Minibinder variants against a bacterial tRNA-specific adenosine deaminase

This site on bacterial tRNA-specific adenosine deaminase posed a problem of mixed chemistry. Nonpolar side chains lay among acidic and basic ones across helices, a strand and loops, so a binder had to cover greasy surface while accommodating the charges beside it. All structures and binding outcomes described here were computed predictions, not measurements.

Target sequence: MSAENTAEHERFMLAALREAAKAAANGDVPVGAIIVRDHKIIGRGYNMREARQDALLHAEIAAIRQACRHLKSWRLSDCTLYVTLEPCLMCAGGIIQSRINNVIFGALDPKAGACCSVVRAFDLPLHHIVNWQHGLLAADCSNILKEFFRKRREQKKLIGTKGQRKQAALEAHEARLRNNEDESS

The starting binder had 64 residues, forming a long loop and two helices: GLSEDEMFFGPYGRGKKFTKEEKKELKEIIEEIYQELLEEAKSKEAKEYALALYKSLMKSVKEN

Modelled complex:
């Protein structure tokens, strides 16, 4: 059994995790995607929903668009998509429409996952068959998400505390003005 | 939930351990990724995410 199959898949998922880190840096949920053909990366994408204020700019869609530009074709025949999080229903549709043959993802998405969690989009009797597997570097793919949400919660607490201090200072100032007014009368 | 039929087909979920050469290669790739992310980082937060990812990946490779 070839070590190439094991190590090569990990290398490509690591590249997807690199893309995910770019999303986190922009305040987007850290999902990254890579499209591979003939053992070469031909498309990369990361979640840009917040960065671009675009509900459709998921990592998979960005990677598909780049791969299509690279091949000068809307058909991504003989391609494998690596993505750090289970594709949602929108992205499953894009994967089908672009004719991608294989999808490998890391972490399950129990809330929105359309491969096996919420729905089974690739089992529908549609015009294109997508083979898929999950669990590649799953713990690492989950950990980047957990770290992102942990840090967002901490940031929200700091902002709220500053707002509470500002309101308390305003209330203290107003109370002082009322007391000074009573004393001068 | 998932059935056992829908879980990993091959090494990805019930995977074979990495050879010494595979670990060496993966560690080198993780180092390269980290340096690239640091070069691209435009904020302290970006550097923190890069470091967190680096530590998690290195631990994972060493333990497998």
């Amino acid at each position: 059994m070839s070590a190439e199959n094991t190590a090569e898949h990990e290398r490509f998922m690591l590249a997807a995790l690199r893309e995910a880190a770019k999303a986190a840096a922009n305040g987007d949920v850290p999902v990254g995607a890579i499209i591979v053909r003939d053992h070469k990366i031909i498309g990369r994408g990361y979640n840009m929903r917040e960065a671009r204020q675009d509900a459709l700019l998921h990592a998979e869609i960005a990677a598909i668009r780049q791969a299509c530009r690279h091949l000068k074709s809307w058909r991504l025949s003989d391609c494998t998509l690596y993505v750090t999080l289970e594709p949602c229903l929108m992205c499953a549709g894009g994967i089908i429409q672009s004719r991608i043959n294989n999808v490998i993802f890391g972490a399950l998405d129990p809330k929105a996952g359309a491969c096996c969690s919420v729905v089974r989009a690739f089992d529908l009797p549609l015009h294109h068959i997508v083979n898929w597997q999950h669990g590649l570097l799953a713990a690492d793919c989950s950990n980047i998400l957990k770290e992102f949400f942990r840090k967002r919660r901490e940031q929200k607490k700091l902002i709220g505390t500053k707002g509470q201090r500002k309101q308390a200072a305003l209330e203290a100032h107003e109370a002082r003005l009322r007391n000074n007014e009573d004393e001068s009368s | 939930g998932l059935s056992e039929d829908e879980m990993f087909f091959g090494p990805y979920g019930r995977g074979k351990k990495f050879t010494k050469e595979e670990k060496k290669e993966l560690k080198e790739i993780i180092e390269e990724i980290y340096q690239e992310l640091l070069e691209e980082a435009k904020s302290k937060e970006a550097k923190e995410y890069a470091l967190a990812l680096y530590k998690s990946l290195m631990k994972s490779v060493k333990e497998n």

Every mutation was in the binder, and each trial was built on and compared with the incumbent, the best design up to that point.

Trial 1 combined Leu2→Glu + Lys16→Tyr + Ile30→Thr. In the loop, Leu2 had rested on target Cys116 and Lys16 had grazed target Thr6, while Ile30 in the first helix lay against target Leu14. The modelled interface deteriorated sharply, leaving no reliable placement for the binder. Making nonpolar contacts polar may have been costly, but the mutations' effects could not be separated.

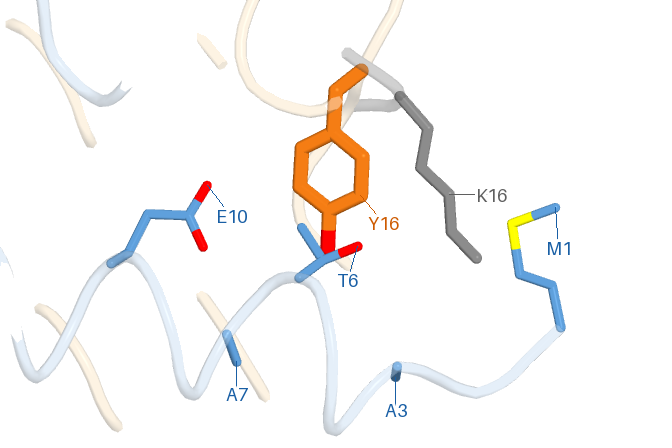
Lys16→Tyr overlaid on the earlier pose near target Thr6, Ala7 and Glu10, with the old side chain gray, the new one orange and target residues blue. Each close-up shows one of several predicted models, with close polar atoms joined by dashes; the text goes by what most predictions agree on, which may be fewer bonds.

Trial 2 paired Phe9→Ala + Leu57→Glu. Loop residue Phe9 had touched target Gln133, and Leu57 in the second helix had met target Leu14 and Asp140. The predicted interface became far worse, and its geometry uncertain. A carboxylate between a leucine and an aspartate was a plausible mismatch, although losing the aromatic ring could also have contributed.

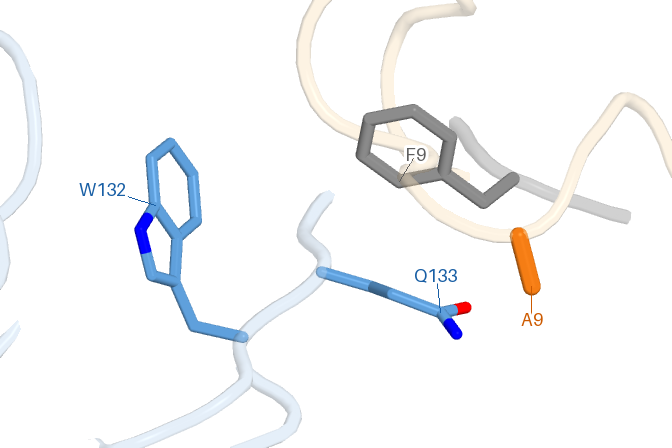
Phe9→Ala overlaid on the earlier pose beside target Trp132 and Gln133.

Trial 3 made only Glu36→Gln, at a first-helix position that had lain against target Arg18 and formed a salt bridge with it. A large deterioration followed, with no dependable model of the complex. Glutamine has nearly the shape of glutamate without its charge, so the charge probably mattered here.

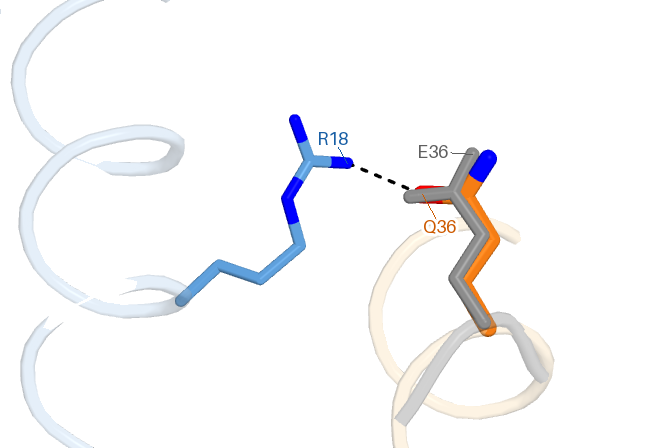
Glu36→Gln beside target Arg18.

Trial 4 introduced Glu40→Lys + Leu53→Trp. Glu40 in the first helix had paired with the charge of target Arg18, and Leu53 in the second had contacted target Leu17. The modelled interface deteriorated severely, and the binder's position was unresolved. Repulsion between lysine and arginine, crowding by tryptophan, or both could have been responsible.

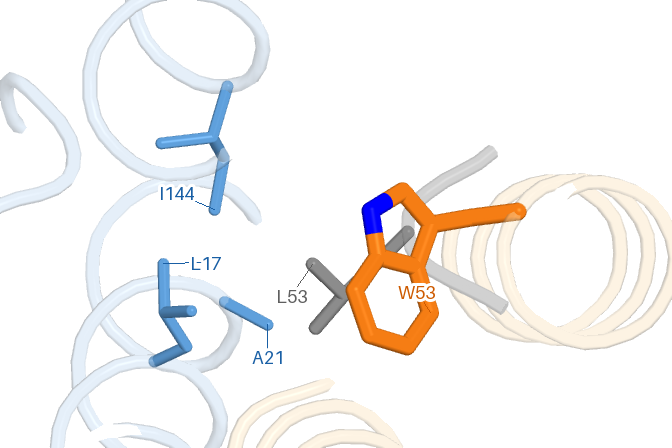
Leu53→Trp overlaid on the earlier pose among target Leu17, Ala21 and Ile144.

Trial 5 altered the first helix with Ile29→Ser + Glu36→Trp + Glu40→Trp. Ile29 had covered target Arg11 and Leu14, and both glutamates had formed salt bridges to target Arg18. The prediction was much poorer and gave no trustworthy arrangement. This agreed with trial 3 on the value of Glu36, though the other mutations confounded the comparison.

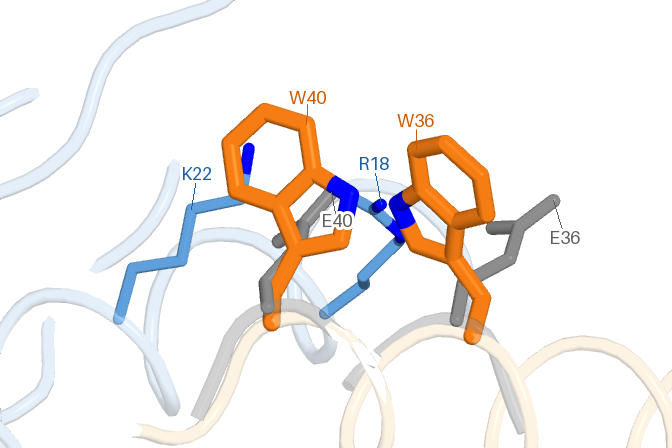
Glu36→Trp + Glu40→Trp overlaid on the earlier pose near target Arg18 and Lys22.

Trial 6 tested Tyr12→Leu + Ile33→Trp. Tyr12 in the loop had leaned on target Leu136, and Ile33 in the first helix on target Leu14 and Arg18. The modelled interface deteriorated greatly, and no clear binding mode emerged. Tryptophan may have been too bulky between the helices, but a cost from the loop mutation could not be excluded.

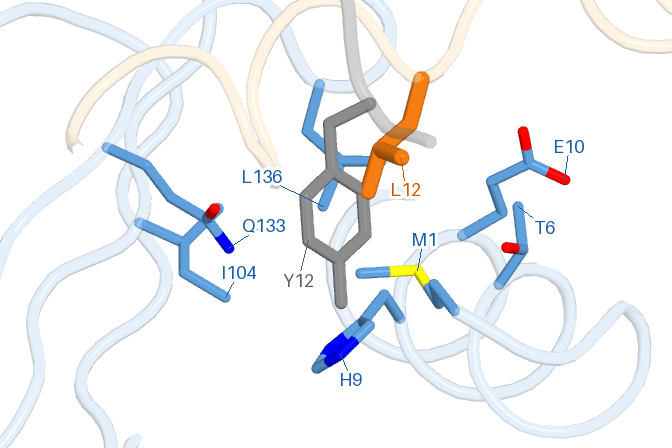
Tyr12→Leu with target residues including His9, Gln133 and Leu136.

Trial 7 brought together Leu2→Val + Glu48→Gln + Tyr49→Asn. Leu2 had touched target Cys116. In the second helix, Glu48 had made a salt bridge to target Lys151, and Tyr49 had sat against target Ala24, Phe148 and Lys151. The result was a far weaker predicted interface with no settled geometry. Removing a charge and a ring together probably deprived this helix of support.

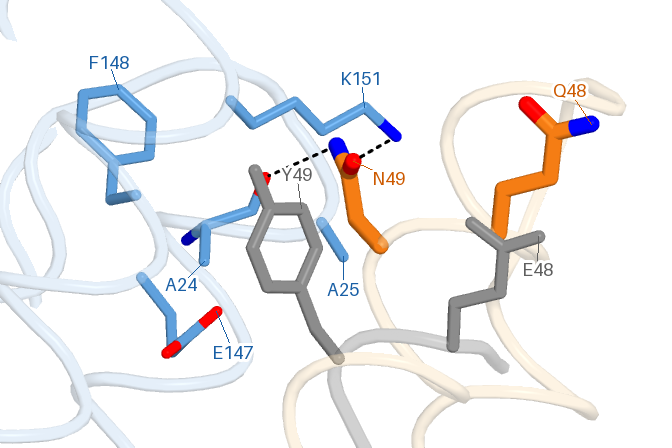
Glu48→Gln + Tyr49→Asn near target Ala24, Phe148 and Lys151.

Trial 8 comprised Phe18→Val + Leu26→Ile + Leu57→Tyr. Loop residue Phe18 had contacted target Glu10, Leu26 in the first helix had skimmed target Ala7, Glu10, Arg11 and Leu14, and Leu57 had met target Leu14 and Asp140. The modelled interface deteriorated steeply, leaving the new contacts unknown. As in trial 2, replacing Leu57 was a possible cause, but neither trial isolated it.

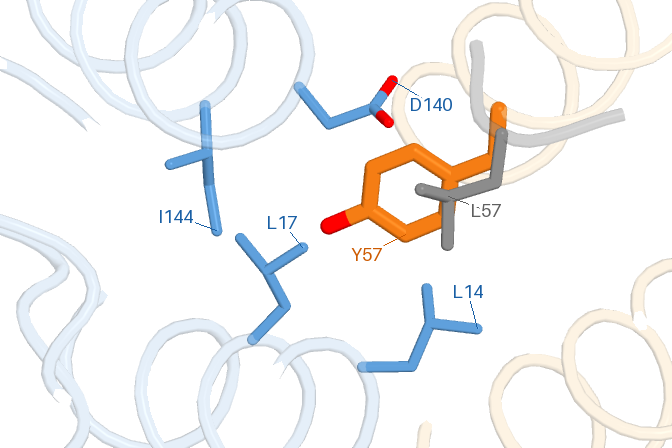
Leu57→Tyr among target Leu14, Leu17, Asp140 and Ile144.

Trial 9 made Lys16→Arg + Ser60→Asn. Lys16 had only brushed target Thr6, while Ser60 in the second helix had hydrogen-bonded to target Asp140. The modelled interface improved, and this variant became the incumbent. Arg16 formed a salt bridge with target Glu10, and Asn60 kept the hydrogen bond while fitting more closely against the aspartate. Elsewhere the binder's loop gained a backbone hydrogen bond from Gly10 to target His134, though Glu6 lost its salt bridge to target Arg120. Arginine's reach toward an acid offered a likely explanation, but either mutation could have helped.

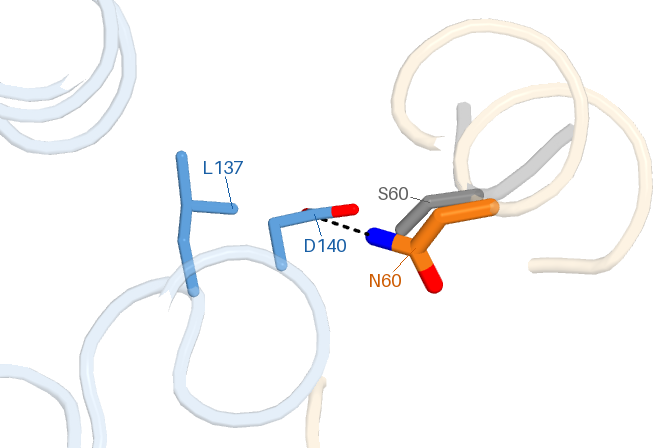
Ser60→Asn beside target Leu137 and Asp140.

Trial 10 applied Leu2→Lys + Ile33→Val + Leu53→Ala. Leu2 had contacted target Cys116, Ile33 target Leu14 and Arg18, and Leu53 target Leu17. The modelled interface deteriorated heavily, and the binder could not be placed with confidence. Shortening side chains on both helices may have left the nonpolar surface poorly covered.

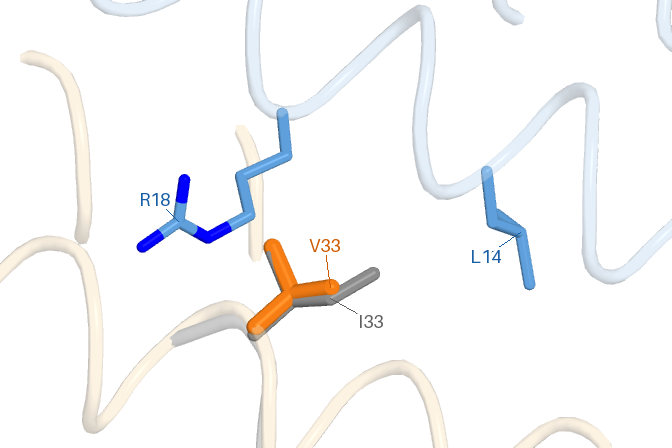
Ile33→Val overlaid on the earlier pose beside target Leu14 and Arg18.

Trial 11 combined Met7→Asp + Glu25→Val + Tyr49→Phe. Met7 in the loop had scarcely reached target Leu108 and Cys116, Glu25 in the first helix had formed a salt bridge with target Arg11, and Tyr49 had rested on target Ala24, Phe148 and Lys151. An improvement in the modelled interface carried all three mutations forward. Asp7 made no lasting contact, Val25 lay against target Thr6 and Arg11, and Phe49 nestled among target Ala21, Ala24, Pro30, Ile144, Glu147 and Phe148. Binder Leu53 also shifted from target Leu17 to Ile144. Losing the hydroxyl may have let the ring settle into this largely nonpolar pocket, although the gain belonged to the whole set.

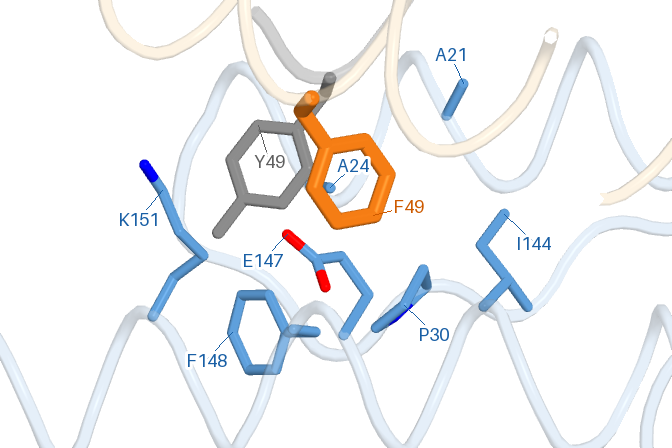
Tyr49→Phe with target residues including Ala21, Pro30, Ile144 and Phe148.

Trial 12 tested Pro11→Val + Leu26→Ser + Ala46→Phe. Loop residue Pro11 had touched target His134, Leu26 had lain on target Ala7 and Glu10, and Ala46 in the second helix had just reached target Ala25. The predicted interface fell far behind the incumbent's, with no reliable pose. A looser loop, lost packing at position 26 and crowding at position 46 were all possible reasons.

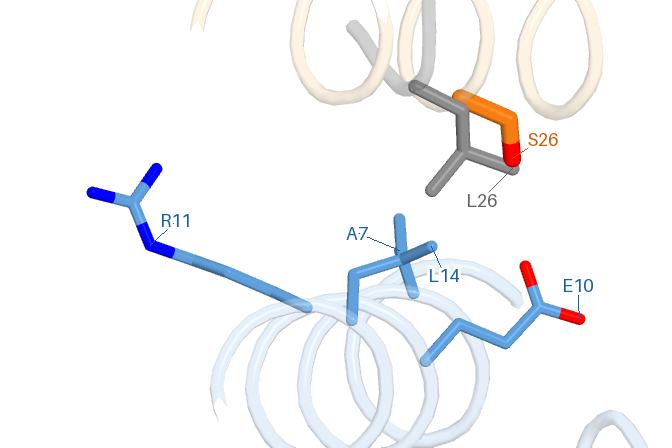
Leu26→Ser near target Ala7, Glu10, Arg11 and Leu14.

Trial 13 paired Glu6→Pro + Glu40→Gln. Glu6 in the loop had no persistent partner by then, whereas Glu40 retained its salt bridge to target Arg18. The modelled interface deteriorated sharply. Pro6 found no steady partner either, Gln40 merely grazed target Lys22, and binder Val25, Leu26 and Glu36 lost packing against target Thr6, Glu10 and Arg18, respectively. Removing the salt bridge without replacement contacts may have loosened the first helix, or proline may have distorted the loop.

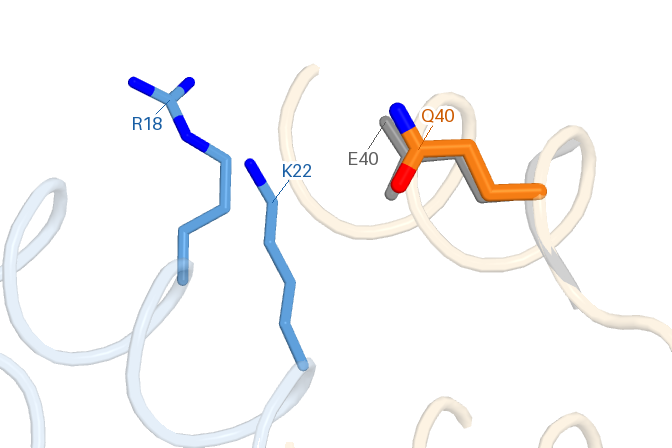
Glu40→Gln near target Arg18 and Lys22.

Trial 14 made the single mutation Leu37→Tyr, where the first helix had pressed against target Ala21. This left the modelled interface much worse and the binder's placement uncertain. The space opposite the alanine probably suited leucine but could not take a longer, rigid ring with a polar tip.

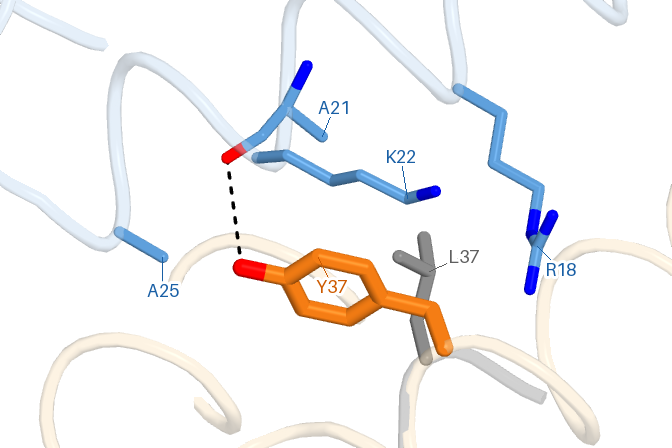
Leu37→Tyr among target Arg18, Ala21, Lys22 and Ala25.

Trial 15 introduced Val25→His at a position that had contacted target Thr6 and Arg11. The modelled interface deteriorated by a wide margin. His25 made only glancing contact with target Arg11, and binder Glu22 and Leu26 lost their hold on target Ala7, despite new loop contacts with target Met1 and Thr6. The larger, more polar histidine apparently kept this end of the helix from seating as it had with valine.

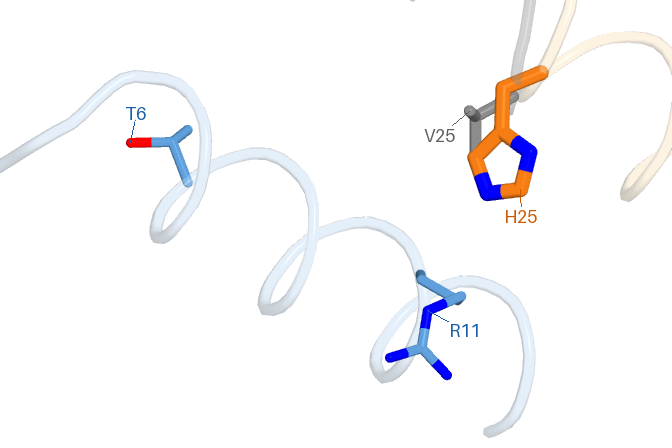
Val25→His beside target Thr6 and Arg11.

Trial 16 tested Asn60→Thr, replacing a residue that had both touched and hydrogen-bonded to target Asp140. The modelled interface improved, making this the new incumbent. Thr60 preserved the hydrogen bond, binder Leu57 gained a backbone hydrogen bond with the same aspartate, and binder Tyr12 gained a hydrogen bond to target His9. Binder Arg16 also settled against target Glu10. A compact, branched hydroxyl side chain may have seated the helix better, though the distant loop changes had no obvious explanation.

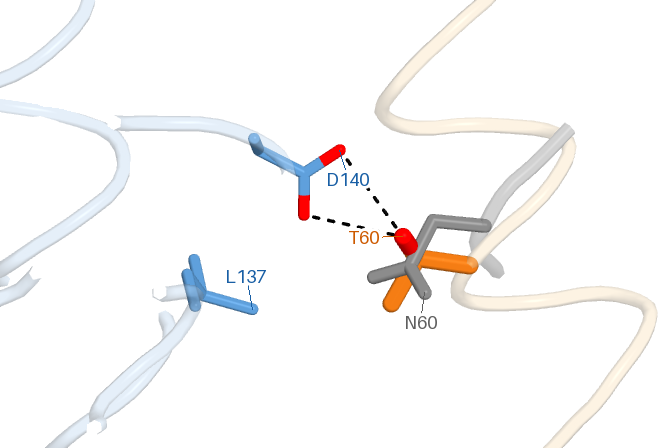
Asn60→Thr beside target Leu137 and Asp140.

Trial 17 made Ile30→Leu, at a first-helix contact with target Leu14. The modelled interface deteriorated, though less drastically than in earlier setbacks. Leu30 kept that contact and binder Leu57 reached target Leu17, but hydrogen bonds were lost between binder Ser56 and target Asn143 and between binder Leu57 and target Asp140. Moving the side chain's branch point may have nudged the neighbouring helix.

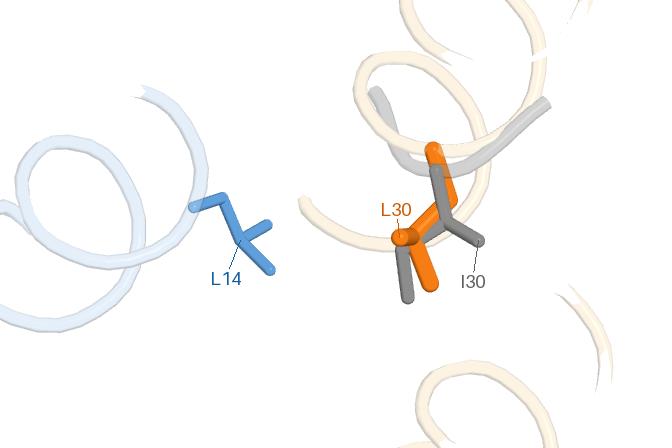
Ile30→Leu beside target Leu14.

Trial 18 combined Tyr12→Ser + Glu40→Trp. Tyr12 had hydrogen-bonded to target His9 and lain against it, Gln133 and Leu136, while Glu40 had paired with target Arg18. The modelled interface was essentially unchanged, so the incumbent stayed. Ser12 had no stable contact, but binder Phe8 gained contacts with target His9, Ile104 and Gln133, and Trp40 rested on target Lys22 and Ala25. The new packing may have offset the losses, suggesting that neither Tyr12 nor Glu40 was indispensable.

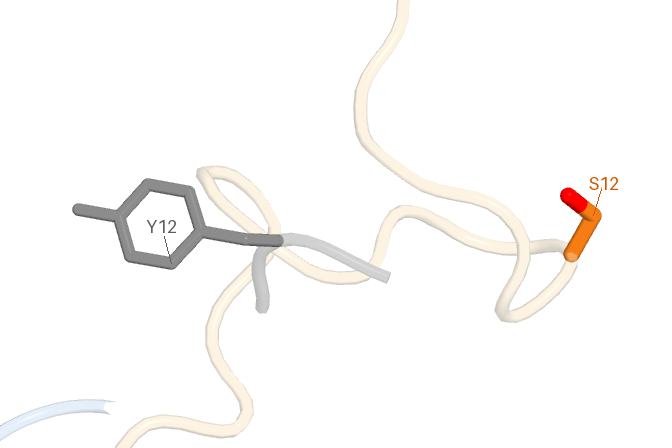
Tyr12→Ser with the old binder overlaid on the new pose and no target residue near enough to draw.

The best design overall came from trial 16 and carried Met7→Asp + Lys16→Arg + Glu25→Val + Tyr49→Phe + Ser60→Thr relative to the start. Its interface was confidently modelled and predicted to be far better than the starting one.

Final sequence: GLSEDEDFFGPYGRGRKFTKEEKKVLKEIIEEIYQELLEEAKSKEAKEFALALYKSLMKTVKEN

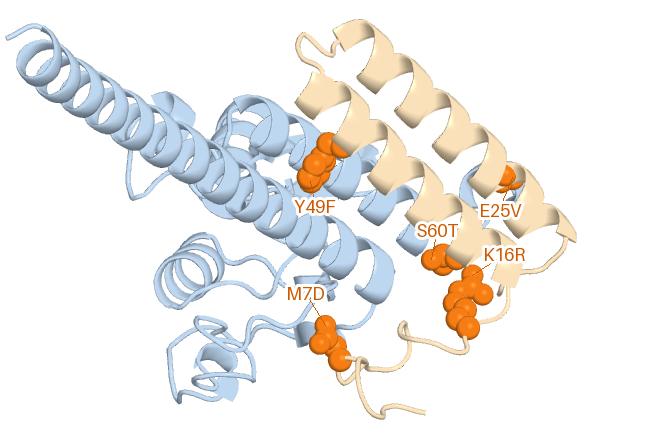
The whole final complex, with the target pale blue, the binder pale orange and side chains that differ from the start shown as orange spheres.

The predictions favored a binder with an aliphatic helical face, in which Ile29, Ile30, Ile33, Leu37, Leu53 and Leu57 covered the target's Leu14, Leu17 and Ala21. Single mutations supported isoleucine over leucine at binder position 30, leucine over tyrosine at 37, valine over histidine at 25, a negative charge at 36 facing target Arg18, and threonine over asparagine at 60 facing target Asp140. With support only from combined mutations, they also favored Phe49 in the pocket around target Ile144 and Phe148, and Arg16 opposite target Glu10. Binder positions 12 and 40 appeared negotiable when other packing compensated. The changes to avoid, on these predictions, were neutralizing Glu36 and enlarging, trimming or adding polarity to the closely fitted nonpolar face.